User: What chemical problem does this site on bacterial serine O-acetyltransferase pose for a nanobody?

Expert: Its loops mix isoleucines with aspartates, so a binder has to cover greasy side chains while accommodating negative charges. Nothing here is measured; all structures and binding effects are computed.

User: Here is the target: MGKNTVFSHKGLGVVIGHDTIIGDNCKILHNVTIGGRAGIRANPIIGDNVLIGAGAILLGDIIIGNNVKIGAGSVVVKDIPNNQVVVGNPAKPIKK

And the starting nanobody, numbered sequentially like the target: QVQLVESGGGLVQPGGSLRLSCAASGSTSGILLMGWYRQAPGEQRESVASMTDSGHSVYADSVKGRFTISRDNAKNTVALQMNSLKPEDTAVYYCHARALQDNEWKRYWGQGTQVTVSS

Predicted starting complex, target first:
Amino acid sequence: MGKNTVFSHKGLGVVIGHDTIIGDNCKILHNVTIGGRAGIRANPIIGDNVLIGAGAILLGDIIIGNNVKIGAGSVVVKDIPNNQVVVGNPAKPIKK
Amino acid sequence: QVQLVESGGGLVQPGGSLRLSCAASGSTSGILLMGWYRQAPGEQRESVASMTDSGHSVYADSVKGRFTISRDNAKNTVALQMNSLKPEDTAVYYCHARALQDNEWKRYWGQGTQVTVSS
């Protein structure tokens, strides 16, 4: 867990796989799930300055770049480059 | 273009140690993550240990306390010190790197090095 990374509401409803890397200065809202996928023994890797909206689901062998914002309830199953805002299921970039 | 070259595999008795090393060459400036995966026959490939360029590391539960990952960012190398080896650690070990290149994440794999833990 990186420096200055915080969980809103003391991590209420948050489930994170033991082997997940989360970088510095992230904010993780309630009811977020971060975990692996069947058939792949690797968890998501999350960079620095990432905001993960309430109820978002991040799954599999993926990388979330720095300065990414993930909208509430989004389902992220693919890599996200730096400096993106993504929403939806499956999560996709939106205009800045 | 990142090329990964592994070394250090071999045959060792239970309780023994091995050190794996991996050197990255080519366009290495964008590498965020270096690490090790392994795959035993008939099994799925699994993450063993990984380390970011800032020193954040993660280990599979099955290797915690026995394996130590380290990086030398100046030499673009990653190493895995494997102590207290068990027969269930027998696998092909792959060096792995993830780099952000041209605003895309790229994944690179080494050729693999065999580790066999047996009497």

Each trial mutates the parent, the best design so far. What does R98K/W105I do?

Expert: Predicted binding is much weaker, with no reliable pose. In the parent's CDR3, Arg98 pairs with target Asp61, while Trp105 lies against target Ile63, Gly65 and Asp79. Either replacement could be responsible.

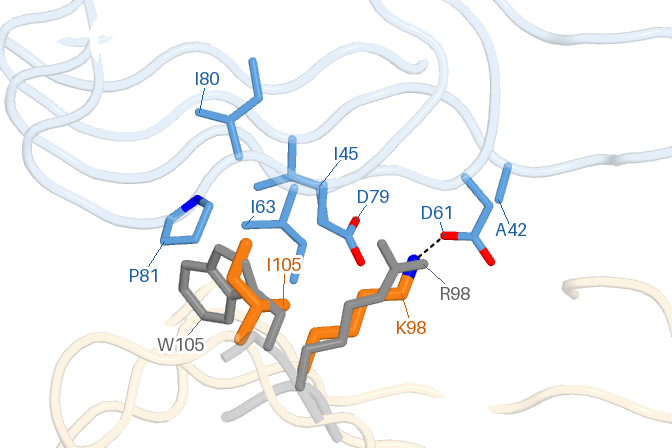
R98K/W105I near target Asp61, Ile63 and Asp79, with old side chains gray, new ones orange and target residues blue. Here and below, any dashes link polar atoms that lie close in one sampled model; the text follows the consensus of the predictions, so the two can differ.

User: And H56Y, in CDR2?

Expert: Computed binding drops sharply. His56 touches target Gly2 and hydrogen-bonds to Asp24. With tyrosine, this design has no dependable pose to reveal why.

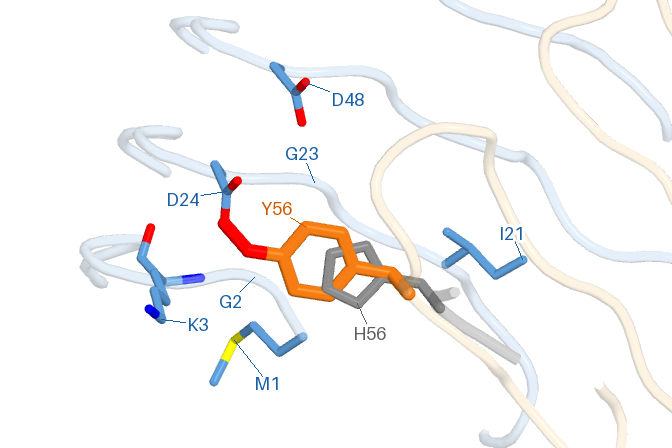
H56Y near target Gly2, Lys3 and Asp24.

User: What about T52G?

Expert: It is expected to reduce affinity greatly, and the placement becomes uncertain. Thr52 in CDR2 rests against target Ile21, and glycine presumably leaves that greasy side chain uncovered.

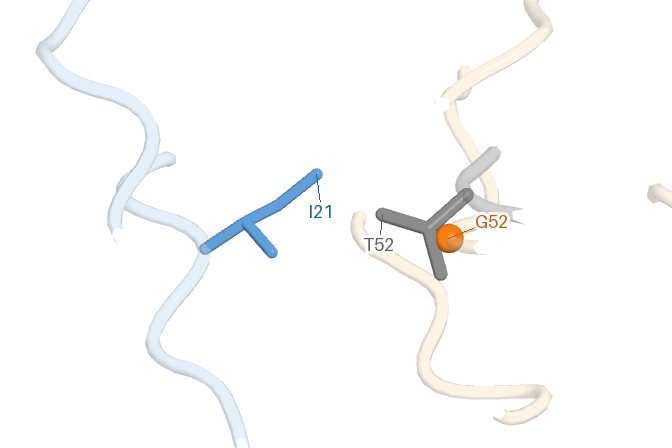
T52G beside target Ile21.

User: How does L32F/L33P fare in CDR1?

Expert: Predicted binding is improved, making this the parent. Leu32 only grazes target Ile63, whereas Phe32 covers Ile45, Gly47 and Ile63. Pro33 keeps leucine's contact with target Ile45 and adds Ile63. Together, their fuller hydrophobic coverage probably outweighs the lost salt bridge between binder Arg107 and target Asp79.

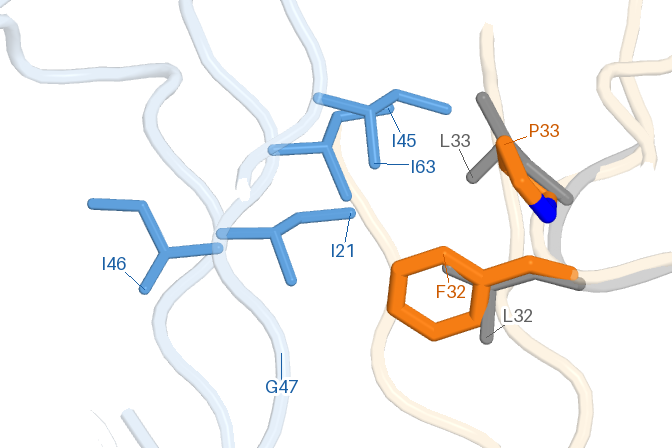
L32F/L33P near target Ile45, Gly47 and Ile63.

User: What happens with S57N/Y59F?

Expert: Predicted binding is essentially unchanged, so the parent stays. Before and after, these CDR2 residues merely brush target Ile21 and Asp19, respectively.

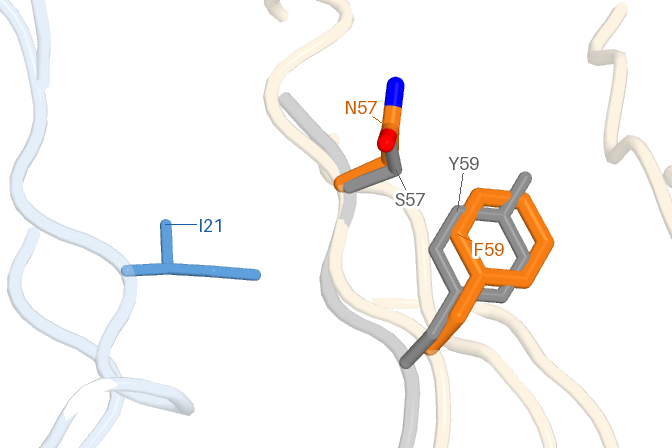
S57N/Y59F beside target Ile21.

User: And P33W/H56Q/R98Y?

Expert: Computed binding falls steeply, and no convincing pose emerges. The mutations replace a proline on the target's isoleucines, a hydrogen-bond partner of target Asp24, and an arginine pairing with target Asp61 and Asp79. Their effects cannot be separated here.

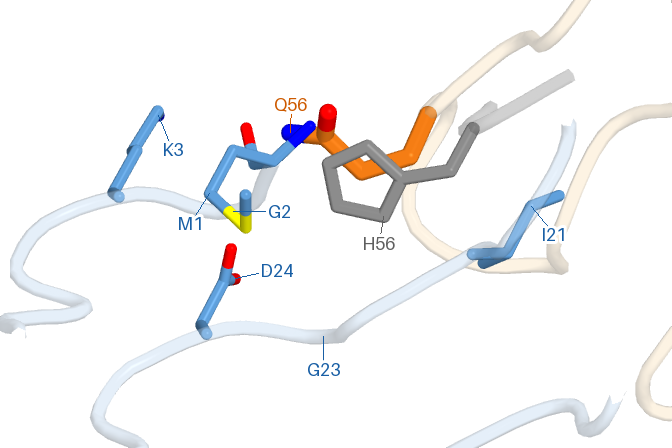
H56Q near target Ile21 and Asp24.

User: What about S57G/Y59F?

Expert: Predicted binding is reduced. Both positions remain marginal, but elsewhere, despite some new contacts, binder Arg98 loses target Asp61 and binder Leu100 loses target Pro81 and Asn82. Since Y59F is tolerated alongside Asn57, glycine is the likelier cause, perhaps by loosening the backbone.

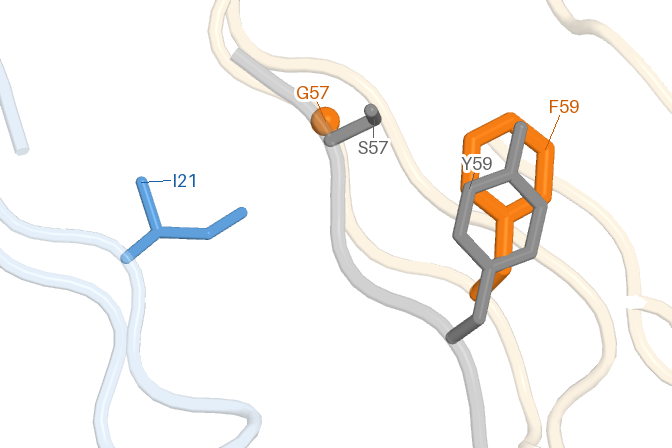
S57G/Y59F beside target Ile21.

User: What does P33L/Q101D do?

Expert: Computed binding goes down. Leu33 retains target Ile45 but gives up proline's contact with Ile63. That loss may matter, although an effect from CDR3 position 101, which makes no lasting contact either way, cannot be excluded.

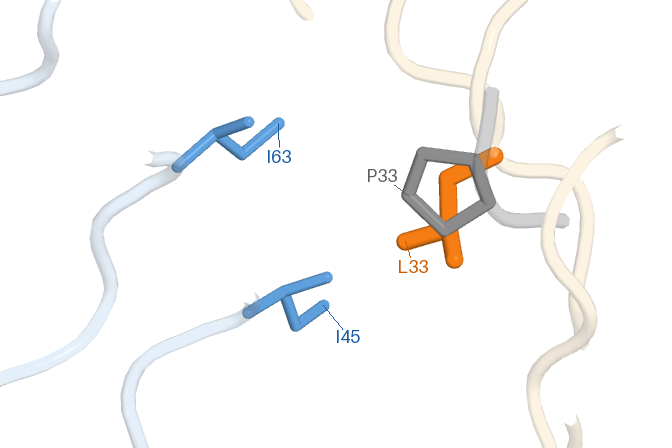
P33L near target Ile45 and Ile63.

User: And P33W alone?

Expert: Predicted binding is weaker. Tryptophan also keeps target Ile45 without Ile63, and the neighboring Phe32 loses target Ile45 and Gly47. Compact proline seems to let both CDR1 residues fit.

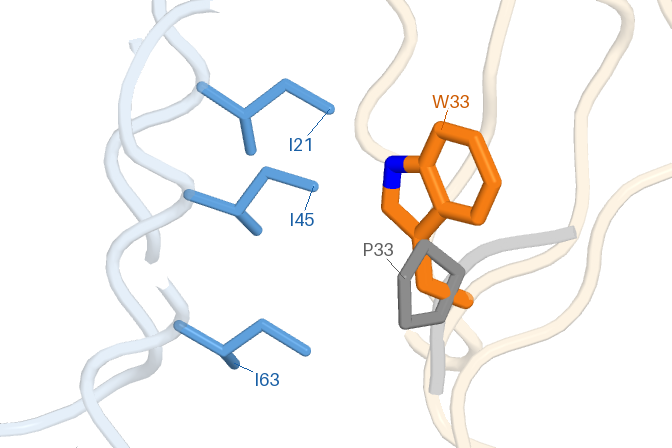
P33W near target Ile21, Ile45 and Ile63.

User: How about T52V/S57W/W105L?

Expert: This is expected to reduce affinity severely, with no trustworthy pose. Thr52 and Ser57 border target Ile21, while Trp105 covers Ile63 and hydrogen-bonds to the target's Ile80 backbone. Leucine's side chain cannot make that bond, but the other mutations may contribute.

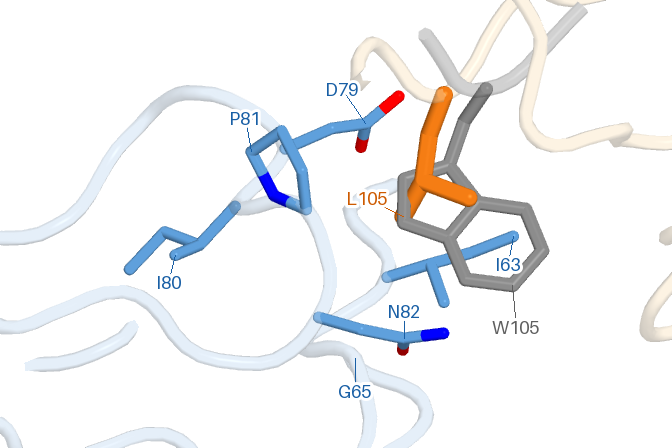
W105L near target Ile63, Asp79 and Ile80.

User: What does V58A do in CDR2?

Expert: Predicted binding is stronger, and the mutation carries forward. Like valine, alanine contacts target Asp19 and Ile21. The binder's Tyr59 backbone now hydrogen-bonds to target Asp19, and framework Gln44 and Ser47 reach target Gly39 and Ala42. The smaller side chain may allow a closer approach.

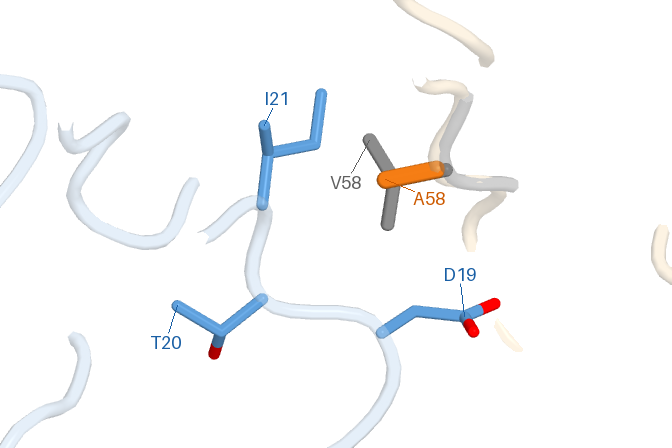
V58A near target Asp19, Thr20 and Ile21.

User: And S50Y/H56R?

Expert: Computed binding goes down. Tyr50 in CDR2 presses on target Ile21 and Ile45, which serine only skims. Arg56 turns histidine's hydrogen bond with target Asp24 into a salt bridge. These apparent gains do not explain the result.

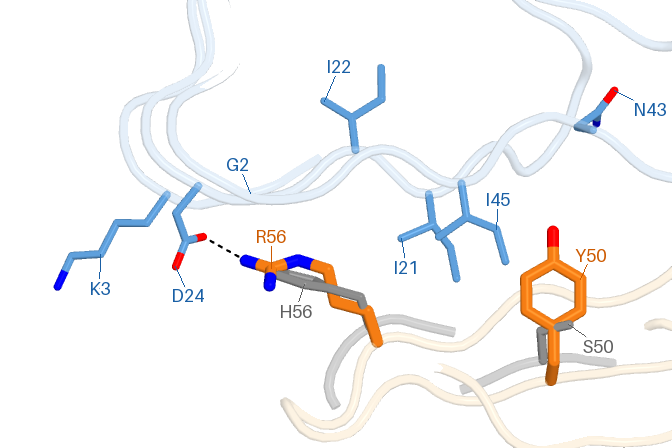
S50Y/H56R near target Ile21, Asp24 and Ile45.

User: What about S54K/H56Y/L100Y?

Expert: The combination is expected to enhance affinity and becomes the parent. Ser54 in CDR2 has no steady partner, but positively charged Lys54 bridges target Asp24 and Asp48. Tyr56 keeps the hydrogen bond to target Asp24, adds one to the Lys3 backbone and lies against Gly2. Tyr100 preserves leucine's contacts with target Pro81 and Asn82, adding a hydrogen bond to the latter's backbone. Credit cannot be divided here, but given H56Y's earlier result, tyrosine's value apparently depends on its surroundings.

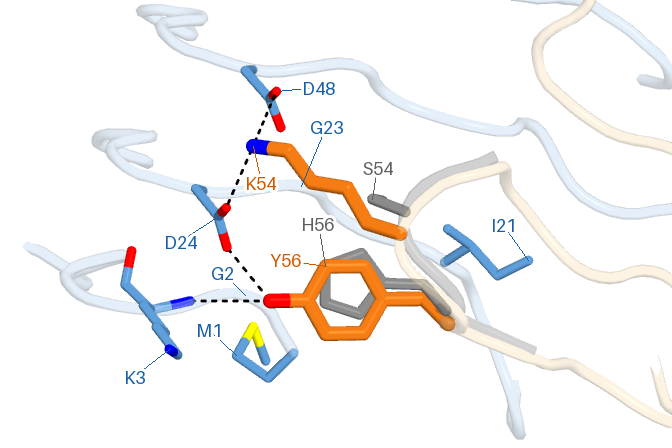
S54K/H56Y near target Gly2, Lys3, Asp24 and Asp48.

User: How does T52V/Y59N fare?

Expert: Predicted binding holds about level, so the parent remains. Valine, shaped like threonine, still covers target Ile21, suggesting the hydroxyl is dispensable. Position 59 loses its backbone bond to target Asp19, and binder Arg98 switches from target Asp61 to Asp79, which binder Arg107 releases.

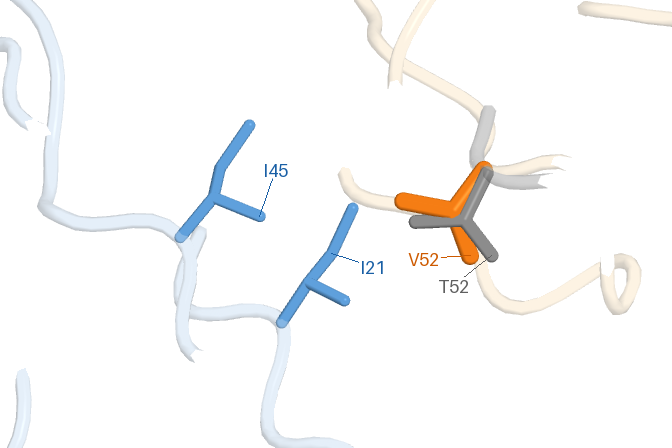
T52V near target Ile21 and Ile45.

User: And K54L?

Expert: Predicted binding is far weaker, and the pose changes. Leucine forfeits both salt bridges, to target Asp24 and Asp48, and finds no stable contact. Lysine's charge probably anchors this parent.

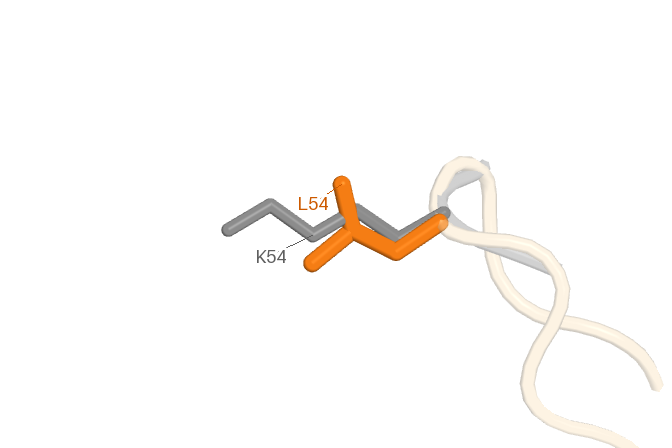
K54L, with the old binder overlaid on the new pose and no target residue drawn.

User: What happens with Y59R/R107Y?

Expert: Computed binding barely moves, and neither mutation is kept. Arg59 retains the bond to target Asp19, which uses the binder's backbone. In CDR3, Tyr107 rests on and hydrogen-bonds to target Asp79, perhaps compensating for arginine's salt bridge there and its bond to the target's Asp61 backbone.

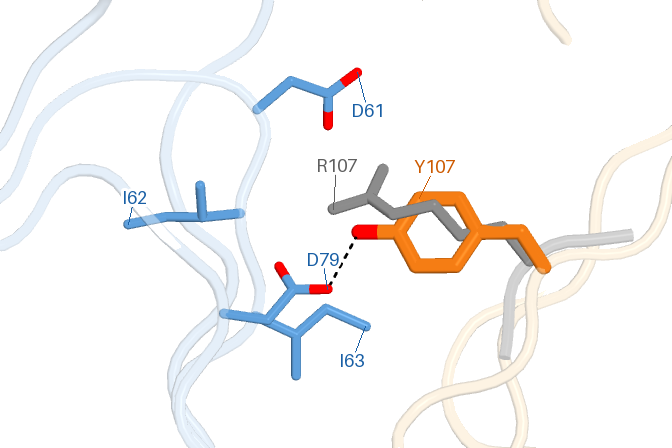
R107Y near target Asp61 and Asp79.

User: What about W105M?

Expert: Predicted binding is greatly reduced. Methionine still touches target Ile63 and Asp79 but loses Gly65 and the Ile80 backbone bond. Binder Tyr100 also loses its bond to target Asn82. Hydrophobicity alone seems insufficient without tryptophan's broad ring and NH donor.

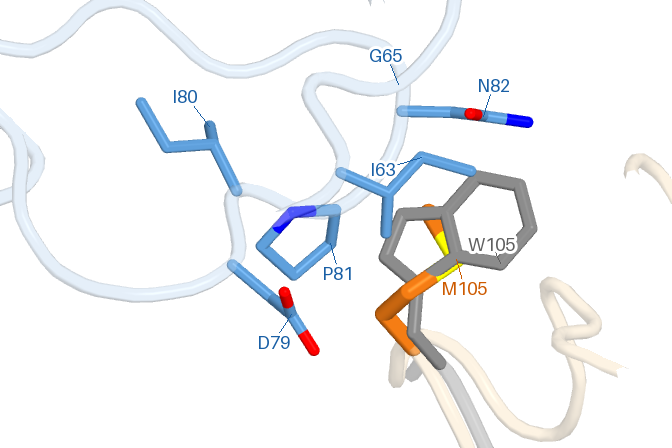
W105M near target Ile63, Gly65, Asp79 and Ile80.

User: And Y56H/A58V?

Expert: Computed binding goes down. His56 lacks tyrosine's hydrogen bonds to target Lys3 and Asp24. Val58 keeps alanine's contacts, but binder Tyr59 loses its bond to target Asp19, and the binder's own Asp61 sits near that like charge. Both reversions may contribute.

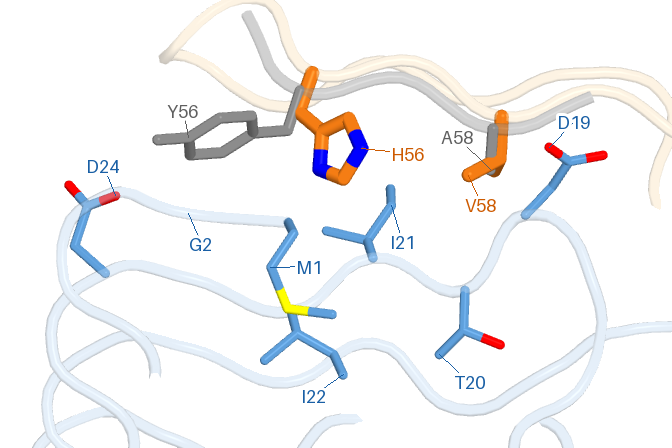
Y56H/A58V near target Asp19, Ile21 and Asp24.

User: Which design is best overall?

Expert: The one carrying L32F/L33P/S54K/H56Y/V58A/L100Y. Its predicted binding is much stronger than the starting nanobody's, with a confidently modelled interface.

Its sequence is: QVQLVESGGGLVQPGGSLRLSCAASGSTSGIFPMGWYRQAPGEQRESVASMTDKGYSAYADSVKGRFTISRDNAKNTVALQMNSLKPEDTAVYYCHARAYQDNEWKRYWGQGTQVTVSS

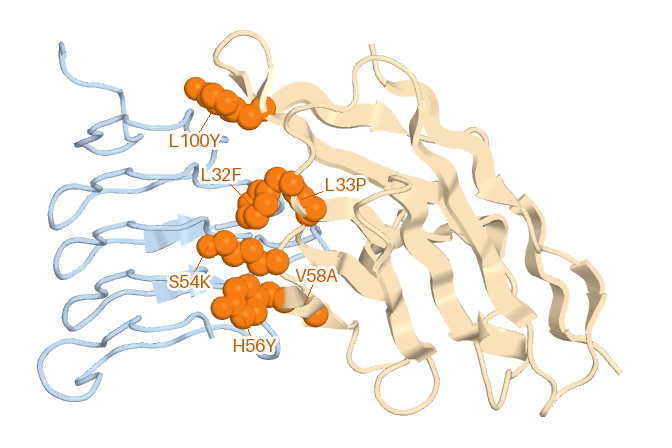
The final complex, with the target pale blue, the binder pale orange and side chains differing from the start as orange spheres.

User: What does this target want from a binder?

Expert: The predictions favor close hydrophobic cover for its isoleucines: binder Phe32 and Pro33 over target Ile45 and Ile63, and threonine or valine at 52 with small Ala58 against target Ile21. Binder Trp105 supplies both a broad surface and a hydrogen bond to the target's backbone.

For the acidic groups, they favor binder Lys54 between target Asp24 and Asp48, accompanied by Tyr56. Binder Arg98 against target Asp61 and Tyr100 against target Asn82 belong to the favored interface, though neither is tested alone. Binder positions 59 and 107 appear more permissive.

The predictions argue against glycine at 52 and probably 57, bulky residues at 33, a hydrophobic replacement for Lys54, and trading Trp105 for an aliphatic side chain.